# Nanobody mutations against a DUF4254 domain-containing protein

The target is a DUF4254 domain-containing protein from a Gammaproteobacteria bacterium.

Target sequence: MPASPSRFRQFRADIRRLIAEIENCMHARPQESDREYSLQVEVFEERCNHAERLAQEIAKDEQTLWGLRDGDARRLQDSLRLSLDYFRPEGRSDG

Starting nanobody, numbered sequentially along the chain: DVQLVESGGGLVQPGGSLRLSCAASGRLSRINVLGWFRQAPGKAREFVVAIDSLGDINDAVSLEGRFTISRDNAKNTVYLQINSLRPEDTAVYYCASIDGYDDGDLPDESTYDYWGQGTLVTVSS

Here is the predicted structure of the unmutated complex.
Amino acid sequence: MPASPSRFRQFRADIRRLIAEIENCMHARPQESDREYSLQVEVFEERCNHAERLAQEIAKDEQTLWGLRDGDARRLQDSLRLSLDYFRPEGRSDG
Amino acid sequence: DVQLVESGGGLVQPGGSLRLSCAASGRLSRINVLGWFRQAPGKAREFVVAIDSLGDINDAVSLEGRFTISRDNAKNTVYLQINSLRPEDTAVYYCASIDGYDDGDLPDESTYDYWGQGTLVTVSS
Repeated sequence: MPASPSRFRQFRADIRRLIAEIENCMHARPQESDREYSLQVEVFEERCNHAERLAQEIAKDEQTLWGLRDGDARRLQDSLRLSLDYFRPEGRSDG
Repeated sequence: DVQLVESGGGLVQPGGSLRLSCAASGRLSRINVLGWFRQAPGKAREFVVAIDSLGDINDAVSLEGRFTISRDNAKNTVYLQINSLRPEDTAVYYCASIDGYDDGDLPDESTYDYWGQGTLVTVSS
């Protein structure tokens, strides 16, 4: 049977999808004059920087580092989901 | 707009090594791909290797692991280390980029949005 894709590769795919979705939401409905919105943009940027650093670090030696850092990876993914929740349009319905 | 500038090409002897650089400037989405293609005289341009902003690498099987890519996201710069150089590696090496999320075919050059002007590598003794 063929081997399953690595969990690290799946993590990177999930992060790519999350960041792209958040950016699409930001471009569709910017709220530049709102102080809370500006703070959330800064939080998102830091979460992206963290994701890039963590992924690049693990990529240097996936066999050794994934098992040590997969908890950090999951927590980071969860933090990006919080950004997605904020930037999604409120009250959206598929009427 | 994204501009790609390659450097590091030159004349090397067979068995030698060379390190190419590609600096990307302008606005590039956080999720992107930087890659290398090459074109030998009289031949079609061929895929060498690509790396995305999260460190996922896709390389051409035919290169037998002699090419190593790395990137520095803070500088938006990708590096290509070429080892055990052979005369058939003589080519113009092009940097290319994909802006944004992409689940396309990374070896397919039509997938890439931006291209550098190339840097010449000549392998001869």

All structures and effects on binding here are computed, not measured, and reflect how a structure prediction model judges the interface.

## Leu28Ile + Ile31Val + Asp99Asn

This candidate is predicted to bind far better than the starting nanobody. In the binder's CDR1, Ile31 rests against target Arg16 and Ile19. The smaller Val31 keeps both contacts and adds target Ala20, while binder Ser29 gains a hydrogen bond to target Glu23.

Trimming the side chain may let the loop settle closer to the helix. Binder positions 28 (CDR1) and 99 (CDR3) make no lasting contact before or after, but they could shape the loops, so valine cannot take sole credit. All three mutations go into the working design.

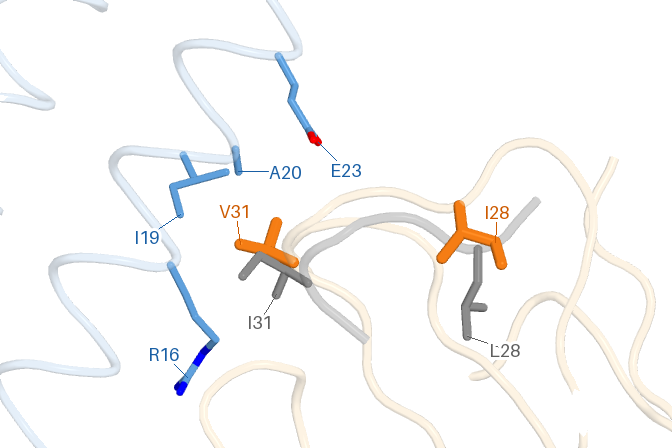
Ile31Val and Leu28Ile with target Arg16, Ile19, Ala20 and Glu23; old side chains are gray, new ones orange and target residues blue. Here and below, any dashes link polar atoms that lie close in one sampled model; some don't hold up in repeat predictions, and the text doesn't count them.

## Asp52Gly + Asp56His

Replacing these two CDR2 aspartates is expected to reduce affinity sharply. In the working design, Asp52 forms a salt bridge with target Arg16, and Asp56 pairs with target Arg9 and Arg12. Neither glycine nor histidine offers these arginines a negative charge, which may be why the candidate cannot be placed reliably on the target.

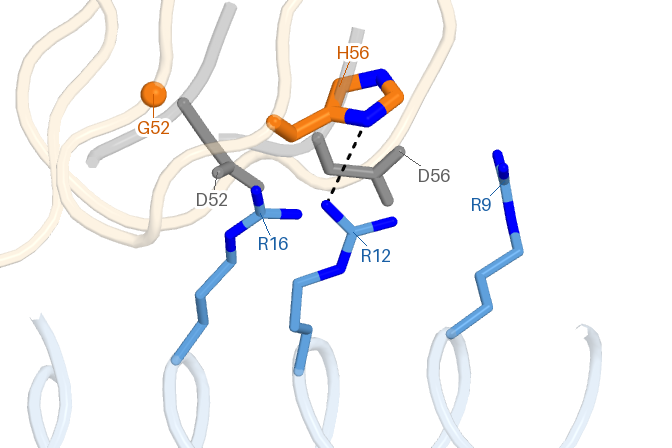
Asp56His and Asp52Gly with target Arg9, Arg12 and Arg16.

## Ser29Asn + Arg30Leu + Ser53Tyr

Predicted binding is much worse with this set. Binder Arg30 in CDR1 forms salt bridges with target Glu45 and Glu52, hydrogen bonds to Asn49 and lies against Cys48, while its backbone bonds to Glu23. Leucine cannot supply the polar side-chain interactions.

Asn29 may also disturb the serine's bond to target Glu23, and Tyr53 adds bulk where CDR2 only grazes target Glu52. The new contacts are unknown because the modelled complex is too uncertain.

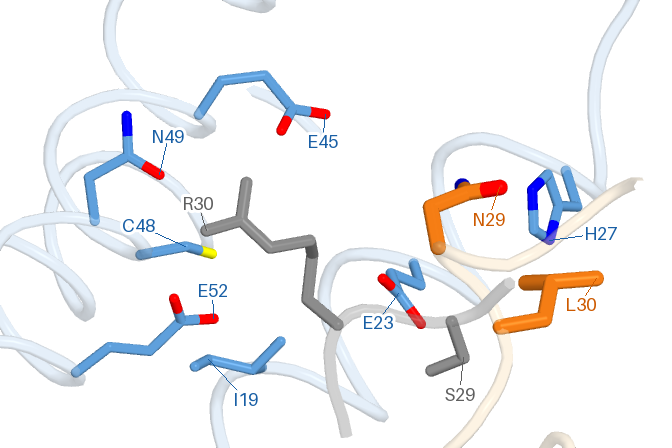
Arg30Leu and Ser29Asn overlaid on the working design's pose, with target Ile19, Glu23, His27, Glu45, Cys48, Asn49 and Glu52.

## Arg30Ala + Asp56Asn + Tyr101Arg

Together these mutations are expected to weaken affinity greatly, and no dependable binding mode emerges. Ala30 and Asn56 remove the charges that pair with the target's acidic and basic patches, respectively. In CDR3, Tyr101 lies against target Arg16, Arg17 and Ala20 and hydrogen bonds to Arg17, so an arginine there would probably face like charges.

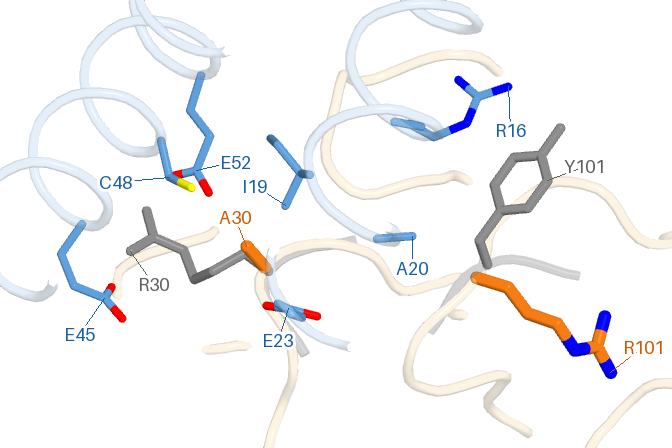
Arg30Ala and Tyr101Arg overlaid on the working design's pose, with target Arg16, Ile19, Ala20, Glu23, Glu45, Cys48 and Glu52.

## Val31Met + Leu54Tyr

The candidate is predicted to bind far worse. Leu54 in CDR2 nestles among target Arg12, Ile15, Arg16, Ala51, Glu52 and Ala55, where nonpolar groups and the carbon stems of charged side chains suit a leucine. Val31 sits against the helix nearby. Both replacements are larger and may crowd these sites, though there is no trustworthy structure to confirm it.

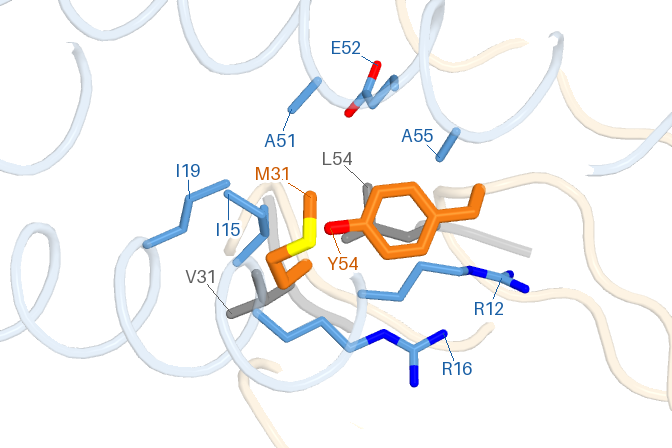
Leu54Tyr and Val31Met with target Arg12, Ile15, Arg16, Ile19, Ala51, Glu52 and Ala55.

## Arg30Phe + Val31Leu + Asp56Glu

A large drop in affinity is expected here, and the binder's placement becomes uncertain. Phenylalanine cannot reproduce Arg30's salt bridges to target Glu45 and Glu52, and Leu31 needs more room than valine. Glu56 keeps the negative charge with a longer reach, but its own effect cannot be separated from the other two.

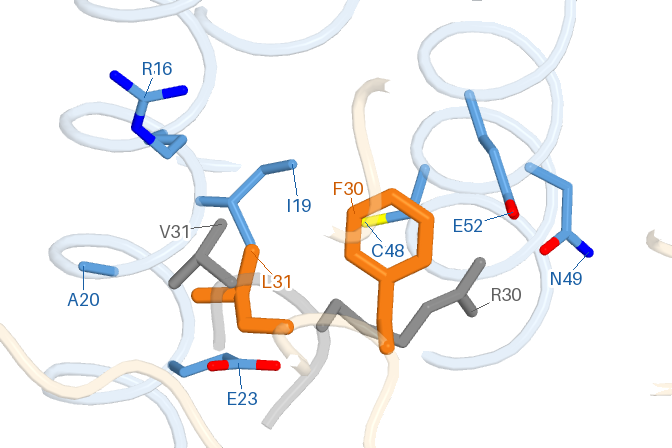
Arg30Phe and Val31Leu with target Arg16, Ile19, Ala20, Glu23, Cys48, Asn49 and Glu52.

## Ser29Ala + Arg30Val + Gly55Pro

This combination is predicted to bind much worse, with no clear docking arrangement. Ala29 lacks the hydroxyl for bonding to target Glu23, and Val30 lacks the charge and length to engage target Glu45 and Glu52. Binder Gly55 only brushes target Arg12, but a rigid proline could distort CDR2 between Leu54 and Asp56.

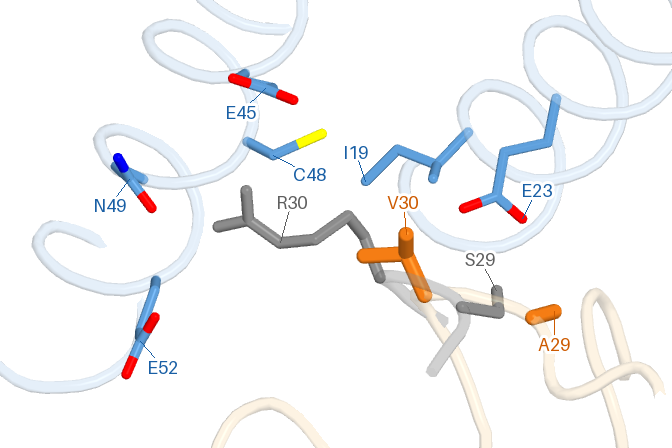
Arg30Val and Ser29Ala with target Ile19, Glu23, Glu45, Cys48, Asn49 and Glu52.

## Leu106Arg + Asp113Lys

These two CDR3 mutations are expected to enhance affinity. Neither original residue holds a steady contact with the target, and neither does Lys113. Arg106 ends up near target Arg16, a pairing of like charges that would normally be unfavorable.

The mutated residues' contacts therefore do not explain the gain. Binder Val31 does acquire a backbone hydrogen bond to target Arg16, which suggests an indirect adjustment of the loops. Both mutations join the working design.

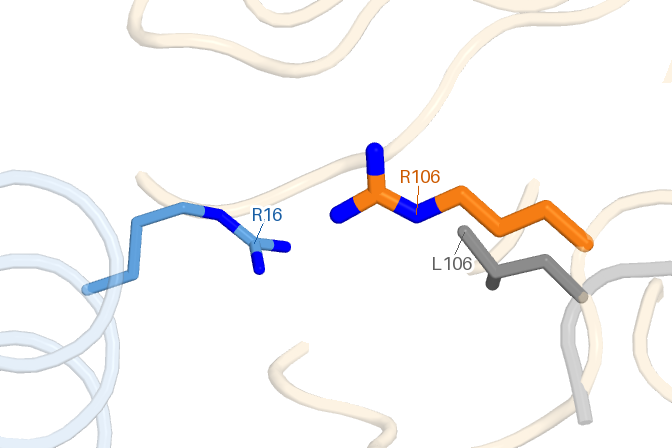
Leu106Arg with target Arg16.

## Val31Gln + Leu54Val + Asp56Ile

Against the updated working design, predicted binding is far worse. Gln31 puts a polar group where valine meets target Ile19 and Ala20, Val54 probably fills less of the leucine's site, and Ile56 cannot form salt bridges with target Arg9 and Arg12. Any of these could account for the lack of a well-defined complex.

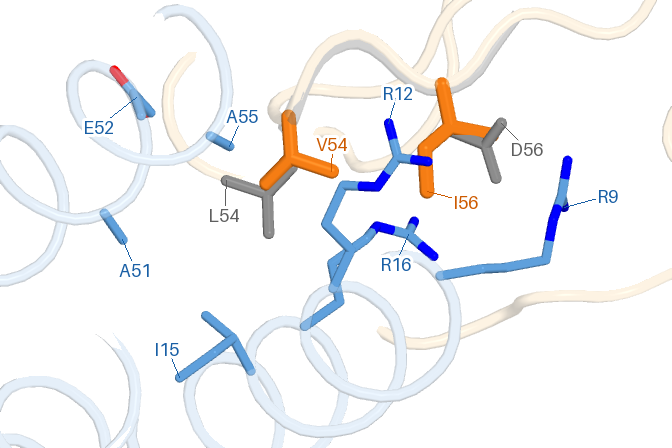
Leu54Val and Asp56Ile overlaid on the working design's pose, with target Arg9, Arg12, Ile15, Arg16, Ala51, Glu52 and Ala55.

## Arg30Gln + Leu54Gly + Gly100Ser

Affinity is expected to fall steeply, and the binder finds no convincing position. Gln30 can still form hydrogen bonds but has no charge for the target's glutamates. Gly54 removes the whole side chain that reaches target Ile15, Ala51 and Ala55. Ser100 adds a side chain where CDR3 skims target Arg16, with unknown effect.

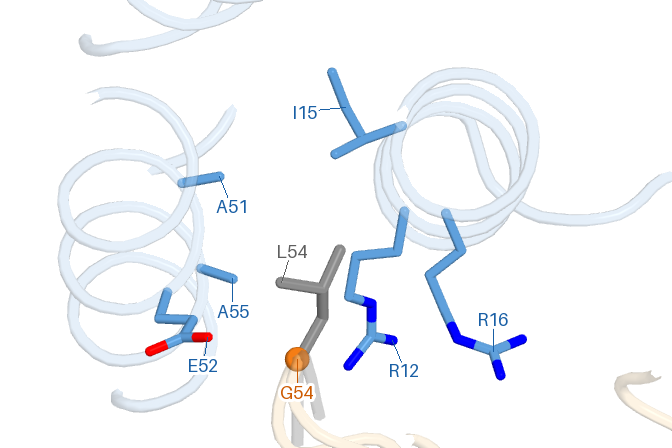
Leu54Gly overlaid on the working design's pose, with target Arg12, Ile15, Arg16, Ala51, Glu52 and Ala55.

## Leu54Gln + Tyr101Trp

With this pair, the nanobody is predicted to bind far worse. Glutamine brings a polar amide into the partly nonpolar site of binder Leu54. Tryptophan keeps position 101 aromatic, but it is bulkier and lacks the hydroxyl that probably bonds to target Arg17. The predicted complex is too unreliable to show what either does instead.

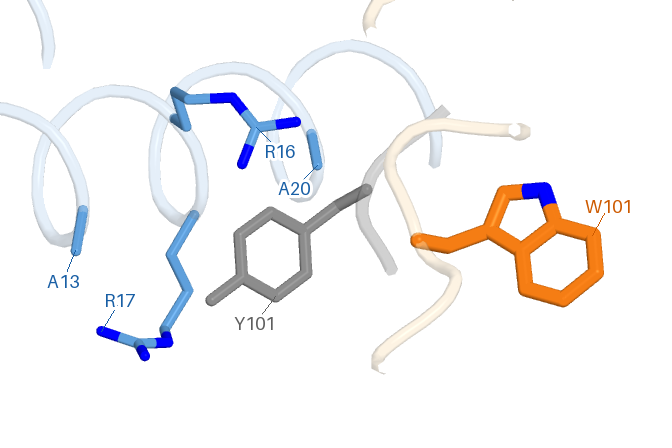
Tyr101Trp overlaid on the working design's pose, with target Ala13, Arg16, Arg17 and Ala20.

## Tyr101Pro + Asp103Tyr

These CDR3 mutations are expected to reduce affinity substantially. Pro101 keeps the contact with target Ala20 but gives up those with Arg16 and Arg17. Tyr103 leans on target Arg16 and hydrogen bonds to it, whereas the aspartate makes no stable contact.

Elsewhere, target Arg16 loses its bond to the Val31 backbone and its packing with Asp52, and binder Asp56 loses its salt bridge to target Arg9. The new tyrosine contact apparently does not make up for these losses.

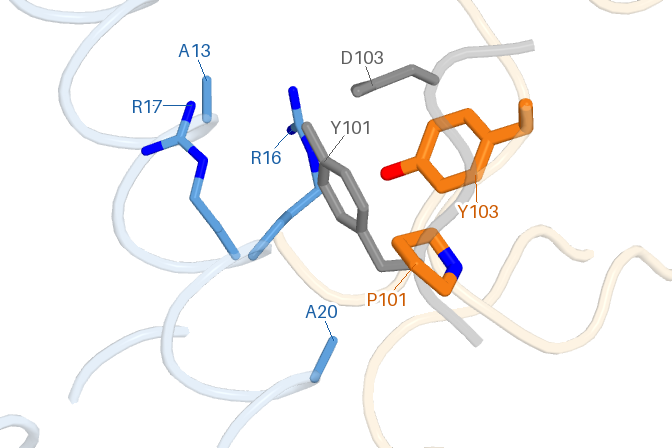
Tyr101Pro and Asp103Tyr with target Ala13, Arg16, Arg17 and Ala20.

## Arg30Tyr + Ser53Trp + Tyr101Gln

The prediction for this candidate is much weaker binding. Tyr30 retains the backbone bond to target Glu23 and the contact with Cys48, but loses the salt bridges and the bond to Asn49. Gln101 touches only target Ala20.

Trp53 reaches much more surface than serine, covering target Ile15, Ile19, Ala51 and Glu52, yet binder Asp52 and Leu54 both let go of target Arg16. The added hydrophobic contact seems a poor trade for the lost polar network.

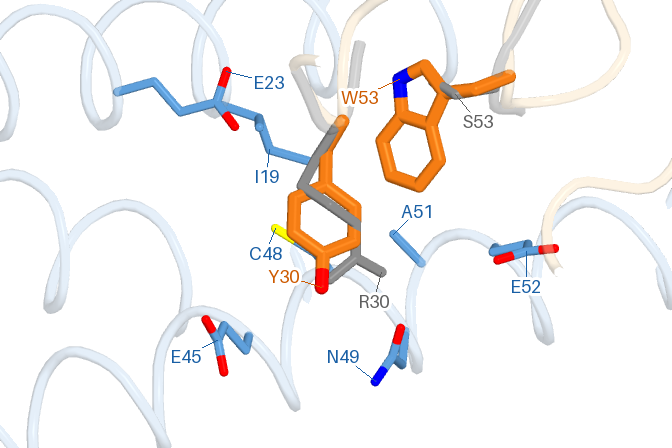
Arg30Tyr and Ser53Trp with target Ile19, Glu23, Glu45, Cys48, Asn49, Ala51 and Glu52.

## Asn32Trp + Leu34Ala + Asp102Ser

This candidate is predicted to bind better. In CDR1, Asn32 only grazes target Arg16, and Trp32 has no persistent contact. Binder positions 34 (CDR1) and 102 (CDR3) have none before or after.

Binder Gly100 gains a backbone hydrogen bond to target Arg16, while Tyr101 loses its contact with target Ala20. The loops may have shifted, but the contacts do not reveal which mutation is responsible. All three are carried into the working design.

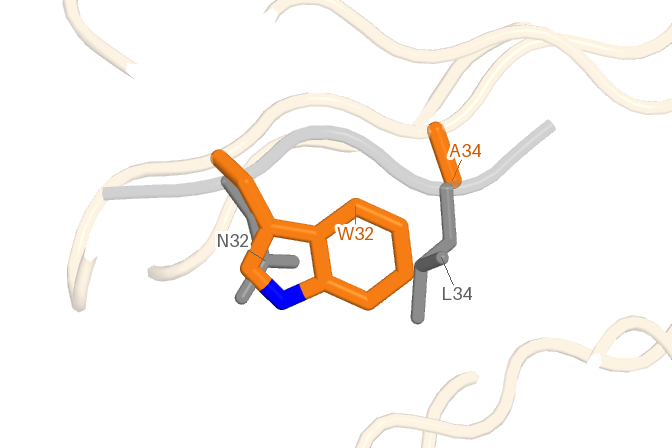
Asn32Trp and Leu34Ala, with no target residue close enough to draw.

## Gly55Asp + Gly100Ser + Tyr101Glu

A large loss of affinity is expected relative to the new working design. Asp55 gains a backbone hydrogen bond to target Arg12, but Ser100 loses the glycine's bond to target Arg16. Glu101 only brushes target Arg16 and Ala20, without the tyrosine's hold on Arg17.

Also lost are binder Val31's backbone bond to target Arg16, binder Arg27's contact with target His27, and the packing of framework Asn73 against target Glu52. Adding negative charge near arginines seems insufficient when the fit suffers.

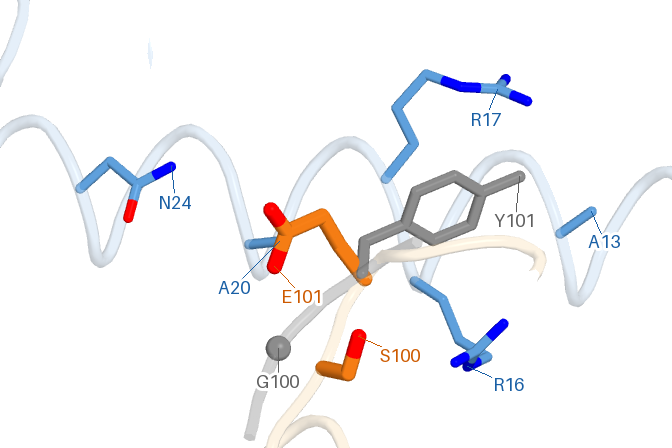
Tyr101Glu and Gly100Ser with target Ala13, Arg16, Arg17, Ala20 and Asn24.

## Ser29Glu + Arg30Thr + Tyr101Asp

Binding is predicted to be far worse, and the complex is poorly defined. Glu29 would put a negative charge beside target Glu23, the serine's hydrogen-bond partner. Thr30 cannot pair with the target's glutamates as arginine does, and Asp101 has no ring to lay against target Arg16 and Arg17.

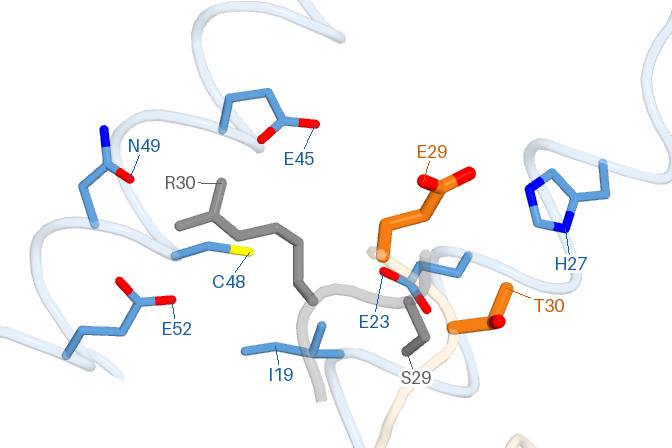
Arg30Thr and Ser29Glu overlaid on the working design's pose, with target Ile19, Glu23, His27, Glu45, Cys48, Asn49 and Glu52.

## Asp52Ser + Tyr101Phe

These mutations are expected to reduce affinity greatly. Ser52 removes the charge that pairs with target Arg16, and Phe101 keeps the ring but drops the hydroxyl, the likely partner of target Arg17. No reliable placement results, suggesting that at least one of these polar groups matters a great deal.

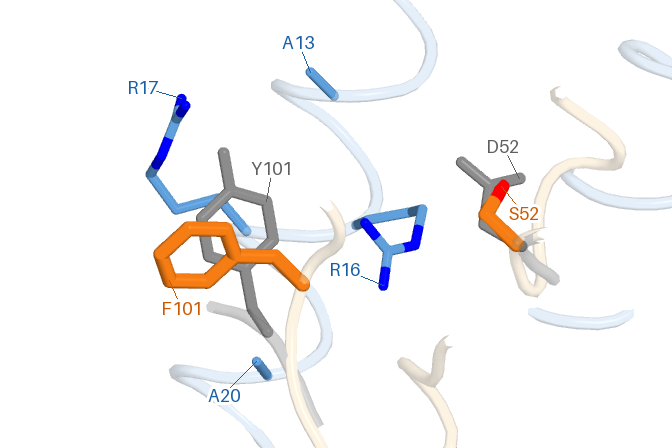
Tyr101Phe and Asp52Ser overlaid on the working design's pose, with target Ala13, Arg16, Arg17 and Ala20.

## Arg27Gly + Leu54Thr + Asp56Gln

Much worse binding is predicted, with the binder's orientation unresolved. Gly27 removes the CDR1 side chain that rests on target His27. Thr54 is smaller and more polar than leucine, so it probably suits that site less well, and neutral Gln56 cannot keep the salt bridges to target Arg9 and Arg12.

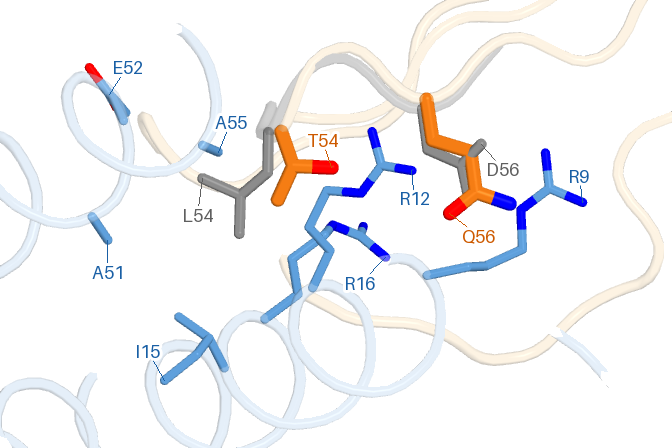
Leu54Thr and Asp56Gln overlaid on the working design's pose, with target Arg9, Arg12, Ile15, Arg16, Ala51, Glu52 and Ala55.

## Arg27Leu + Ser53Ile + Leu54Phe

This set is expected to lower affinity sharply. Leu27 changes the partner of target His27, Ile53 adds bulk where serine lightly meets target Arg16 and Glu52, and Phe54 puts a rigid ring in the leucine's site. Crowding around CDR2 is plausible, but the structure is too uncertain to tell. The working design stays unchanged.

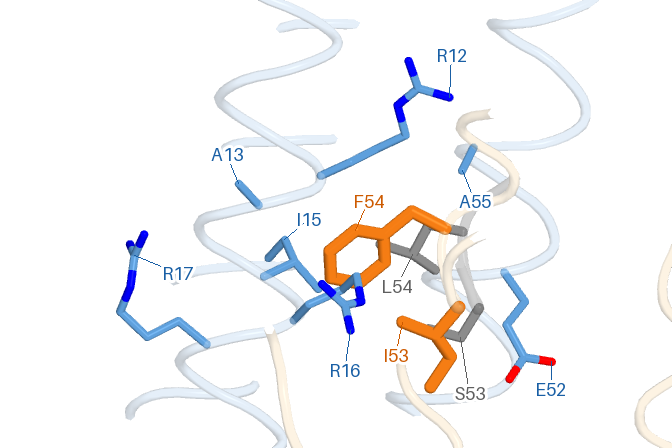
Leu54Phe and Ser53Ile overlaid on the working design's pose, with target Arg12, Ala13, Ile15, Arg16, Arg17, Glu52 and Ala55.

## The final design and what this target wants

The best design overall carries Leu28Ile + Ile31Val + Asn32Trp + Leu34Ala + Asp99Asn + Asp102Ser + Leu106Arg + Asp113Lys. It is predicted to bind far better than the start, with a confidently modelled interface.

Final sequence: DVQLVESGGGLVQPGGSLRLSCAASGRISRVWVAGWFRQAPGKAREFVVAIDSLGDINDAVSLEGRFTISRDNAKNTVYLQINSLRPEDTAVYYCASINGYSDGDRPDESTYKYWGQGTLVTVSS

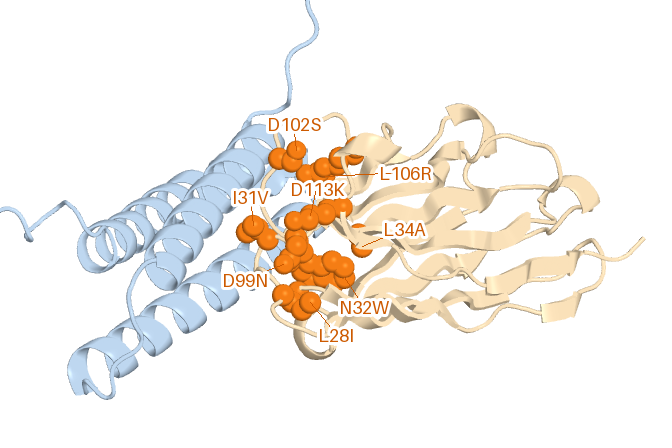
The whole final complex, with the target pale blue, the binder pale orange and side chains that differ from the start as orange spheres.

The predictions favor a binder that matches two oppositely charged patches on the target's helices. On the acidic side, binder Arg30 pairs with target Glu45 and Glu52, and Ser29 bonds to target Glu23. On the basic side, binder Asp52 and Asp56 engage target Arg9, Arg12 and Arg16, while Tyr101 offers a ring and a hydrogen bond to target Arg17.

Between the patches, they favor modest aliphatic side chains: Val31 against target Ile19 and Ala20, and Leu54 against target Ile15, Ala51 and Ala55. Target Arg16 is a hub that touches both and bonds to the backbones of binder Val31 and Gly100.

Every candidate predicted to bind worse replaces at least one of binder Arg30, Asp52, Leu54, Asp56 and Tyr101, although no mutation is tested alone. The predictions thus argue against neutralizing those charges, changing the size or polarity of Leu54, or swapping out Tyr101. They favor keeping that core and varying nearby loop positions with little direct contact, where predicted gains come with new hydrogen bonds from residues already at the interface.